# Mutations in a minibinder against ribosomal protein bS20

The target is small ribosomal subunit protein bS20 from Xanthomonadaceae.

Target sequence: MANIKSAKKRVKQTVVRNERNTAQRSMLRTAVKKVIKALSIKDIAGAETAFAVAQPILDRFSSRGLIHKNKAARHKSRLTARIKALKTA

Starting binder sequence: SEARRRRLEAEAERLMDAIYRLFARIVRAFRRSRDSPEGERLIRRLYRAIARLDEVAEALDALQ

Here is the predicted structure of the unmutated complex.
């Protein structure tokens, strides 16, 4: 029979992780609504501020494998490609 | 299951990229003209992309 302590600990950790993920998605929805509202009233500065709040929430999905590691590599690759194009021209 | 996870991860990556691009395009459109029909259409696209990303994120959580 599996270790009861270990199985009990795994169930608790899963519940805590699911609650955290639900909170993260709710935070994302709230941040997005603020961005959309600011844009709909043409408050560009407010929209930029709201998007800055949304960015770390969006980026956190990467730590759970939602965003492929290529996101960071893509941003770096854009800069590298521009530098490379200047060098190899 | 692994194939599904990879497809969802690829879609999330495309959605994240689209969200950043849409935001930049919307800001540019409204800076050019306060009453921009293009800006309004792009806002709707931004909203749909974010709603889809939320769905993809939920689906990936369920696969864990």
């Amino acid at each position: 029979m599996a270790n009861i302590k270990s199985a009990k600990k795994r169930v608790k950790q899963t519940v805590v992780r699911n609650e955290r993920n639900t909170a993260q998605r709710s935070m994302l929805r709230t941040a997005v609504k603020k961005v959309i509202k600011a844009l709909s009233i043409k408050d560009i500065a407010g929209a930029e501020t709201a998007f800055a709040v949304a960015q770390p929430i969006l980026d956190r999905f990467s730590s759970r494998g939602l965003i492929h590691k290529n996101k960071a590599a893509r941003h770096k690759s854009r800069l590298t490609a521009r530098i490379k194009a200047l060098k190899t021209a | 299951s692994e194939a599904r996870r990879r497809r969802l991860e690829a879609e999330a990556e495309r959605l994240m990229d689209a969200i950043y691009r849409l935001f930049a395009r919307i800001v540019r459109a409204f800076r050019r003209s306060r009453d921009s029909p293009e800006g309004e259409r792009l806002i709707r696209r931004l909203y749909r992309a974010i709603a889809r990303l939320d769905e993809v994120a939920e689906a990936l959580d369920a696969l864990q």

All structures, and all judgments of whether a mutation strengthens, weakens or preserves binding, are computed rather than measured.

## I43F and E58A

The variant with I43F and E58A is predicted to be a stronger binder than the starting design. Both mutations lie in the binder's second helix. F43 keeps isoleucine's contacts with target I36 and L39 and also reaches S40, while A58 gives up most of glutamate's contact with target R25. Elsewhere, binder R34 gains hydrogen bonds to target K42, and binder L46 leaves target I36.

The larger ring may cover this nonpolar patch better, but neither mutation is tested alone. Both are carried forward, making this variant the current lead.

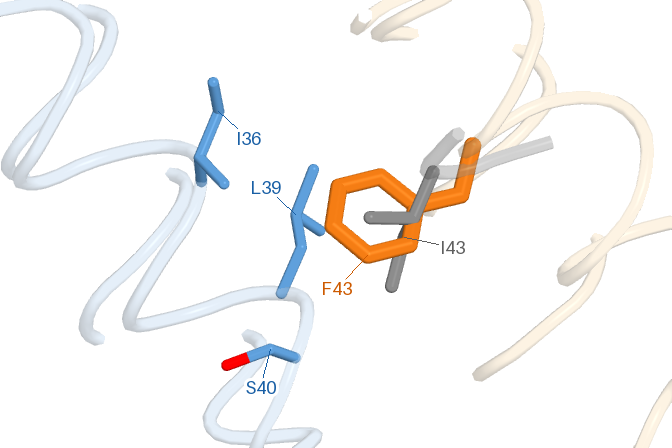
I43F beside target I36, L39 and S40, with the old side chain gray, the new one orange and target residues blue. Only one of the repeated predictions is pictured each time, with dashes for its possible hydrogen bonds; a bond that most other predictions lack is treated as absent in the text.

## R31Y

With R31Y introduced, predicted affinity falls sharply. In the current lead, this first-helix arginine rests against target I44 and forms a salt bridge with target E48. The variant cannot be placed reliably on the target, so the cause is uncertain, but neutral tyrosine cannot replace the charge pair. R31 stays.

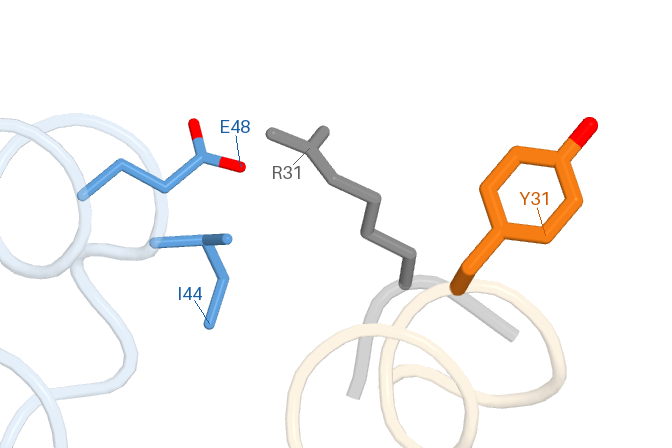
R31Y laid onto the earlier design's pose, with target I44 and E48.

## Y20H

Y20H probably gives a looser complex than the current lead. From the first helix, tyrosine contacts target F51, Q55 and L58 and hydrogen-bonds to D59. Histidine keeps F51 and hydrogen-bonds to Q55, but seems too short to reach the other two. Binder R34 also loses its bond to the backbone of target K42. Y20 is retained.

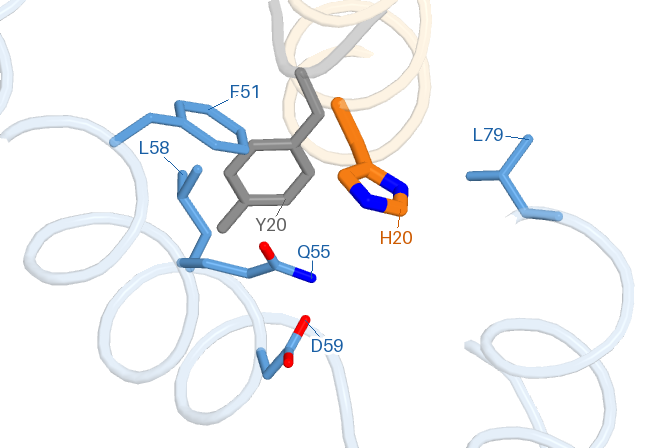
Y20H with target F51, Q55, L58, D59 and L79.

## R34E

If R34E is made, binding is likely to be far poorer. R34, in the binder's loop, lies against target K42, and each hydrogen-bonds to the other's backbone. Glutamate might seem a natural partner for lysine, yet no dependable bound arrangement emerges. Arginine's shape and hydrogen bonding may matter more than simple charge pairing, and it is kept.

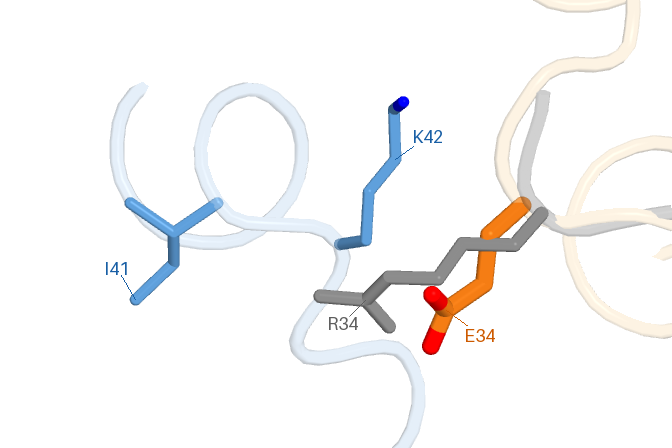
R34E laid onto the earlier design's pose, with target I41 and K42.

## E13H

The E13H variant is expected to bind the target less well. Glutamate at this first-helix position only grazes target S62, whereas histidine meets target L66 and I67. Meanwhile, binder F23 loses target L39. A new contact may thus come at the expense of the fit elsewhere, and the mutation is dropped.

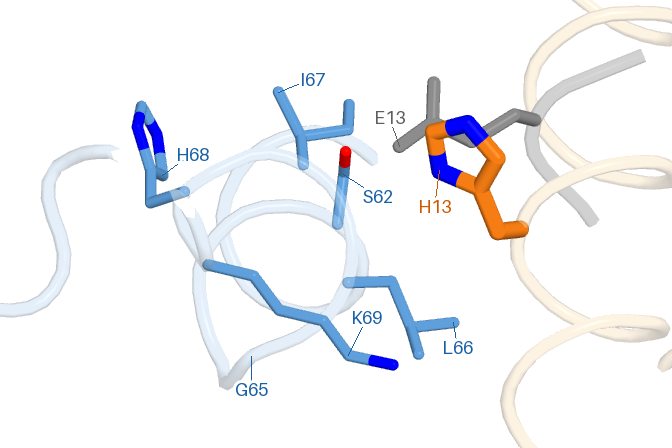
E13H with target S62 and G65 through K69.

## E13D and R34L

If the binder undergoes E13D and R34L, its complex is predicted to form much less readily. Aspartate shortens a side chain with little target contact, while leucine removes the loop arginine that engages target K42. The variant's placement is uncertain. The R34E result makes loss of arginine a plausible cause, though this pair cannot prove it. Neither mutation is kept.

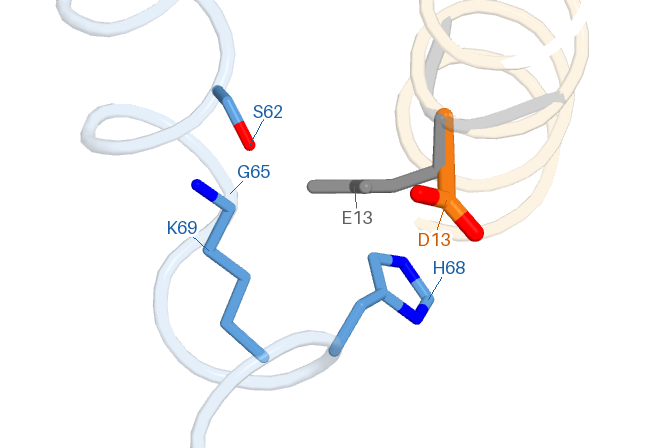
E13D laid onto the earlier design's pose, with target S62, G65, H68 and K69.

## F23L

The F23L variant is computed to be a far weaker binder than the current lead. F23 projects from the first helix among target V35, L39, A47, E48 and F51. Leucine is also hydrophobic, but it is smaller and lacks a flat ring, so it probably underfills this pocket. No trustworthy model of its contacts is available, and F23 stays.

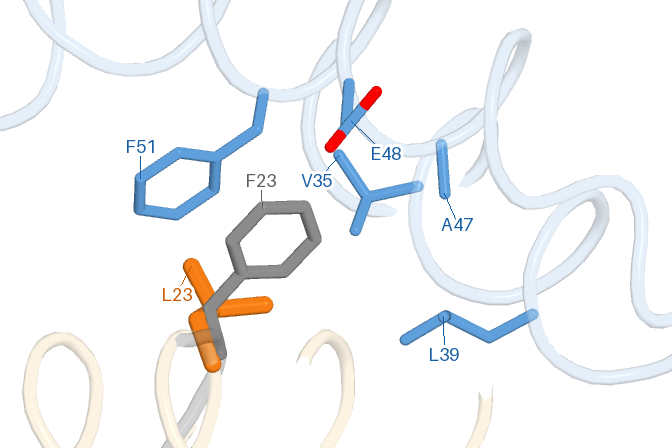
F23L laid onto the earlier design's pose, with target V35, L39, A47, E48 and F51.

## D35V

With D35V introduced, modelled affinity falls. This loop aspartate makes only glancing contact with target K42, and valine finds no lasting partner. Such a small contact change explains little, although attraction to the lysine or the loop's preferred shape could be involved. The current lead is unchanged.

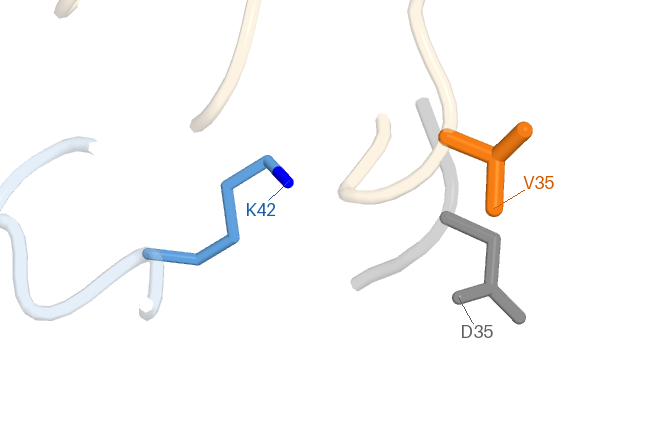
D35V near target K42.

## M16I

M16I is predicted to give a tighter complex than the current lead. Methionine in the first helix touches target L58 and S62, while isoleucine touches target F61 and S62, and binder I19 takes up the contact with L58. The compact, branched side chain may let the helix seat more snugly.

Binder R34 loses its bond to the backbone of target K42, so that particular bond appears dispensable. M16I joins the current lead.

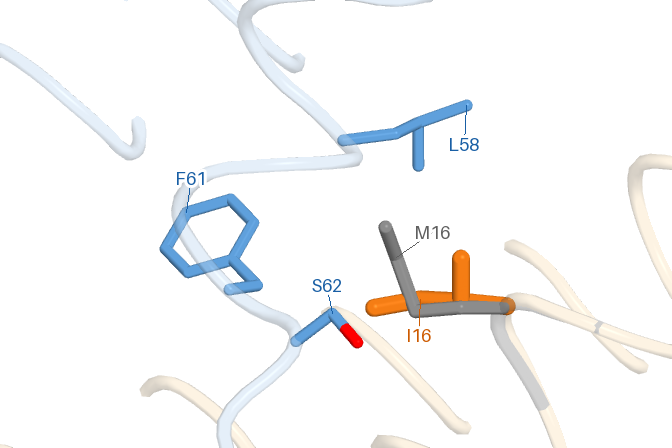
M16I with target L58, F61 and S62, the old binder laid onto the new pose.

## I16F and R44E

If I16F and R44E are made, binding is expected to be far poorer. F16 trades target F61 and S62 for L58, binder I19 loses that same leucine, and the binder shifts position. Residue 44, in the second helix, has no stable target contact before or after. Crowding by the ring is a reasonable inference, but the charge reversal may contribute. Both mutations are discarded.

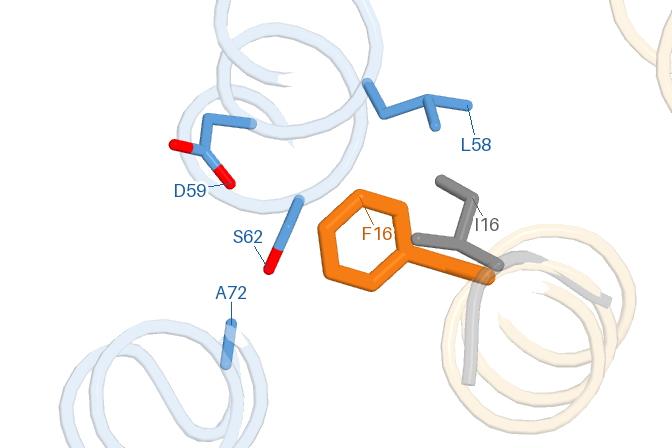
I16F with target L58, D59, S62 and A72, the old binder laid onto the new pose.

## F43R and R48L

The variant with F43R and R48L, both in the second helix, is predicted to bind less well. R43 still meets target L39 and S40 but loses I36, and the binder moves on the target. Position 48 makes no persistent contact in either form. A charged side chain probably suits the patch around target I36 poorly, though its effect is not isolated. The current lead stands.

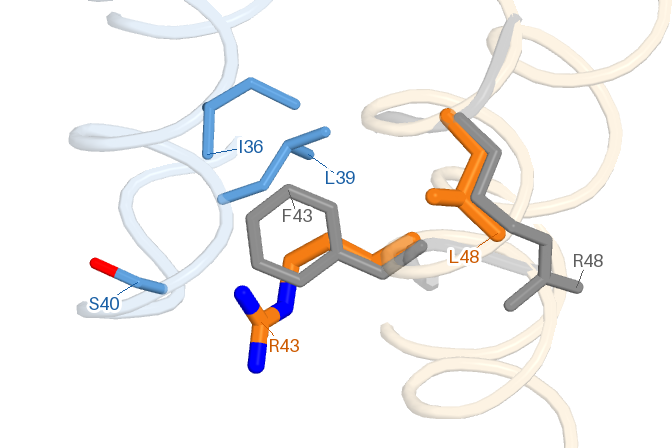
F43R and R48L with target I36, L39 and S40, the old binder laid onto the new pose.

## V27Y and Y47Q

If the binder undergoes V27Y and Y47Q, the complex is expected to form much less readily. In the current lead, first-helix V27 fits against target I44 and E48, and second-helix Y47 covers target I36. Tyrosine may crowd the first site, while glutamine offers less nonpolar surface at the second. Without a reliable bound structure, both ideas remain tentative. Neither mutation is retained.

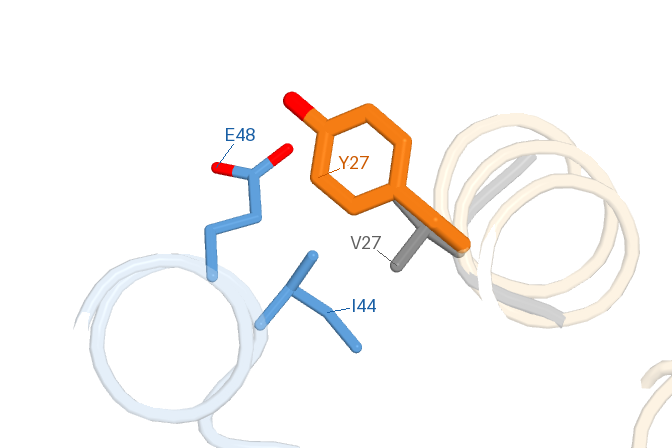
V27Y laid onto the earlier design's pose, with target I44 and E48.

## E13Q and I16Y

The variant with E13Q and I16Y is predicted to be a far weaker binder. In the current lead, E13 now hydrogen-bonds to target S62 and the backbone of S63, and touches R64. Glutamine keeps only a contact with S62. Binder Y16 retains target F61, leaves S62 and reaches L28 and L58. Farther away, binder Q64 gains target N18, but binder R31 and D61 lose their packing against target I44 and N21, respectively.

Both variants with a ring at position 16 fare badly, suggesting limited room, although each carries a second mutation. This pair is set aside.

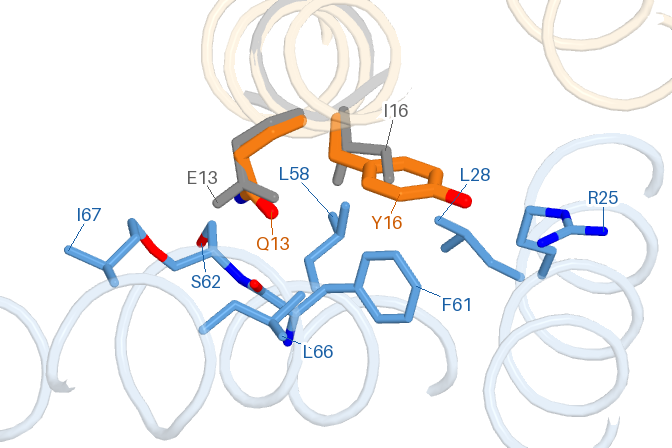
E13Q and I16Y with target residues including L28, L58, F61 and S62, the old binder laid onto the new pose.

## F23Y and D54E

With F23Y and D54E introduced, computed affinity falls. Y23 hydrogen-bonds to the backbone of target A47 and E48 but loses L39. In the second helix, D54 only brushes target R25, whereas E54 forms a salt bridge with target R29. Binder Y20 gains target L58, but binder I19 loses target F51, and binder V27 loses target I44 and E48.

The new polar bonds apparently fail to repay the lost packing, perhaps because the hydroxyl disturbs the ring's fit. Neither mutation is carried forward.

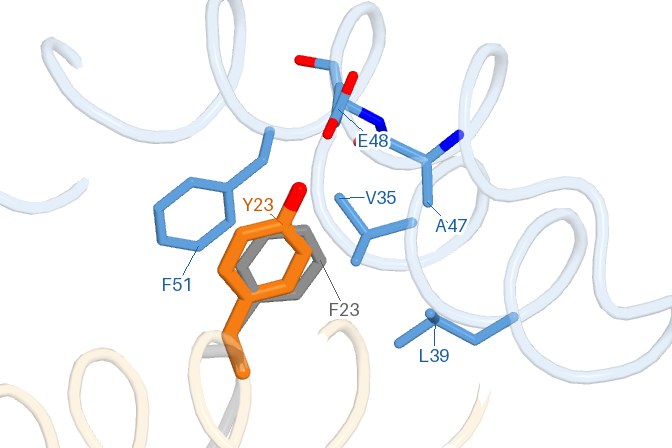
F23Y with target V35, L39, A47, E48 and F51, the old binder laid onto the new pose.

## I50F

I50F is modelled as binding more tightly than the current lead. Isoleucine in the second helix touches target V32, while phenylalanine spans both V32 and I36. Binder D61 also gains packing against target R25. The ring probably buries more of this hydrophobic face of the target helix, and I50F joins the current lead.

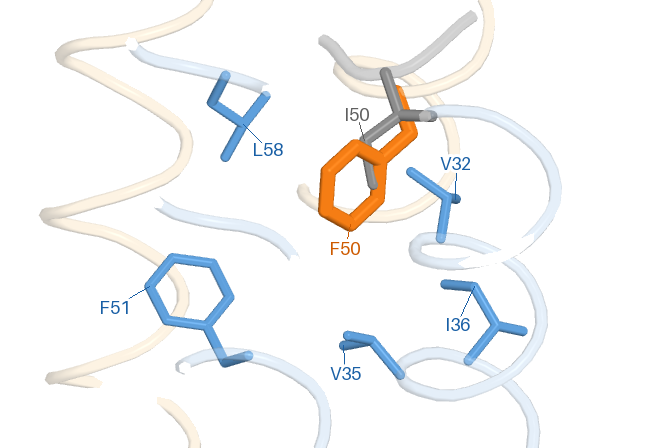
I50F with target V32, V35, I36, F51 and L58.

## Y20E and F23L

If Y20E and F23L are made, binding is predicted to be far poorer. E20 hydrogen-bonds to target Q55 and touches L58, but loses F51 and puts a negative charge beside D59, tyrosine's former partner. L23 keeps only target V35 and F51. Binder I16, I19 and A24 find new contacts, while I19, V27 and A57 lose old ones.

Charge repulsion and an underfilled pocket would both fit the earlier single mutations at these positions. The two aromatic residues stay.

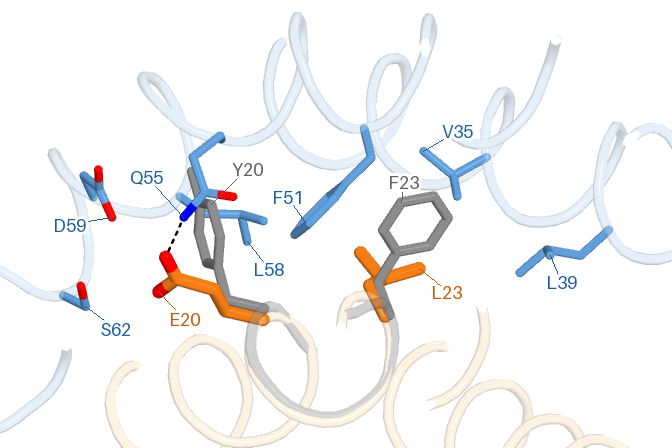
Y20E and F23L with target residues including V35, F51, Q55 and D59, the old binder laid onto the new pose.

## D17L

The D17L variant is expected to bind about as well as the current lead. This first-helix aspartate forms a salt bridge with target R64, whereas leucine lies against target L79 and R82. Binder D61 takes over the pairing with R64 and loses its packing against target R25. The gains and losses seem to cancel, and the mutation is not adopted.

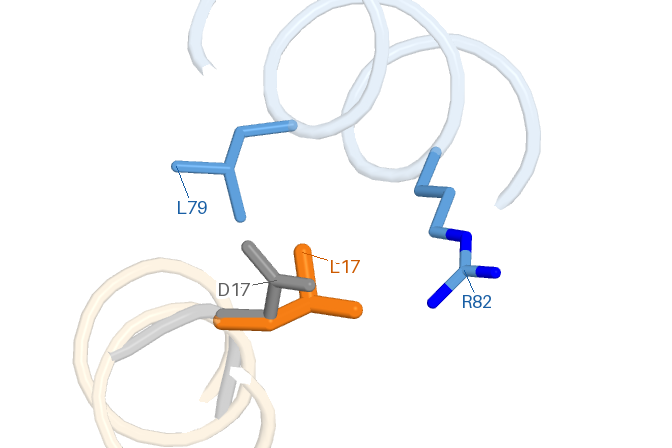
D17L with target L79 and R82.

## M16I, I43F, I50F and E58A together

The best design of the series carries these four mutations and is predicted to bind far better than the starting design, with a confidently modelled interface.

Final binder sequence: SEARRRRLEAEAERLIDAIYRLFARIVRAFRRSRDSPEGERLFRRLYRAFARLDEVAAALDALQ

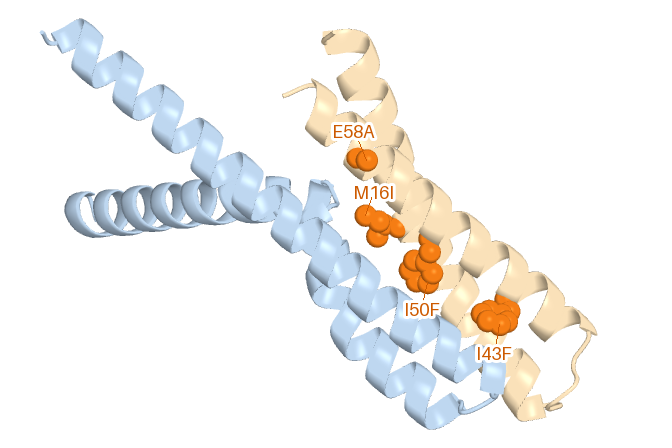
The whole final complex, with the target pale blue, the binder pale orange and side chains that differ from the start as orange spheres.

The predictions favor a hydrophobic core contributed by both binder helices. On the first, F23 fills the pocket lined by target V35, L39 and F51, while Y20 combines contact with target F51 and a hydrogen bond to target D59. On the second, aromatic F43, Y47 and F50 cover the surface around target V32, I36 and L39, with the clearest evidence for F50. Compact isoleucine is favored at binder position 16, and a small nonpolar side chain appears to suit position 27.

Around this core, the predictions favor keeping binder R31 opposite target E48, binder R34 and D35 near target K42, and binder E13 near target S63. Acidic binder residues D17, E40, D54 and D61 pair with target R64, K42, R29 and R25, respectively, although position 17 also tolerates leucine.

The predictions argue against shrinking the rings at binder positions 20 and 23 or replacing the arginines at 31 and 34. Less directly, the double mutations warn against bulky rings at 16 or 27, an acid at 20, an added hydroxyl at 23, a positive charge at 43 and loss of the ring at 47.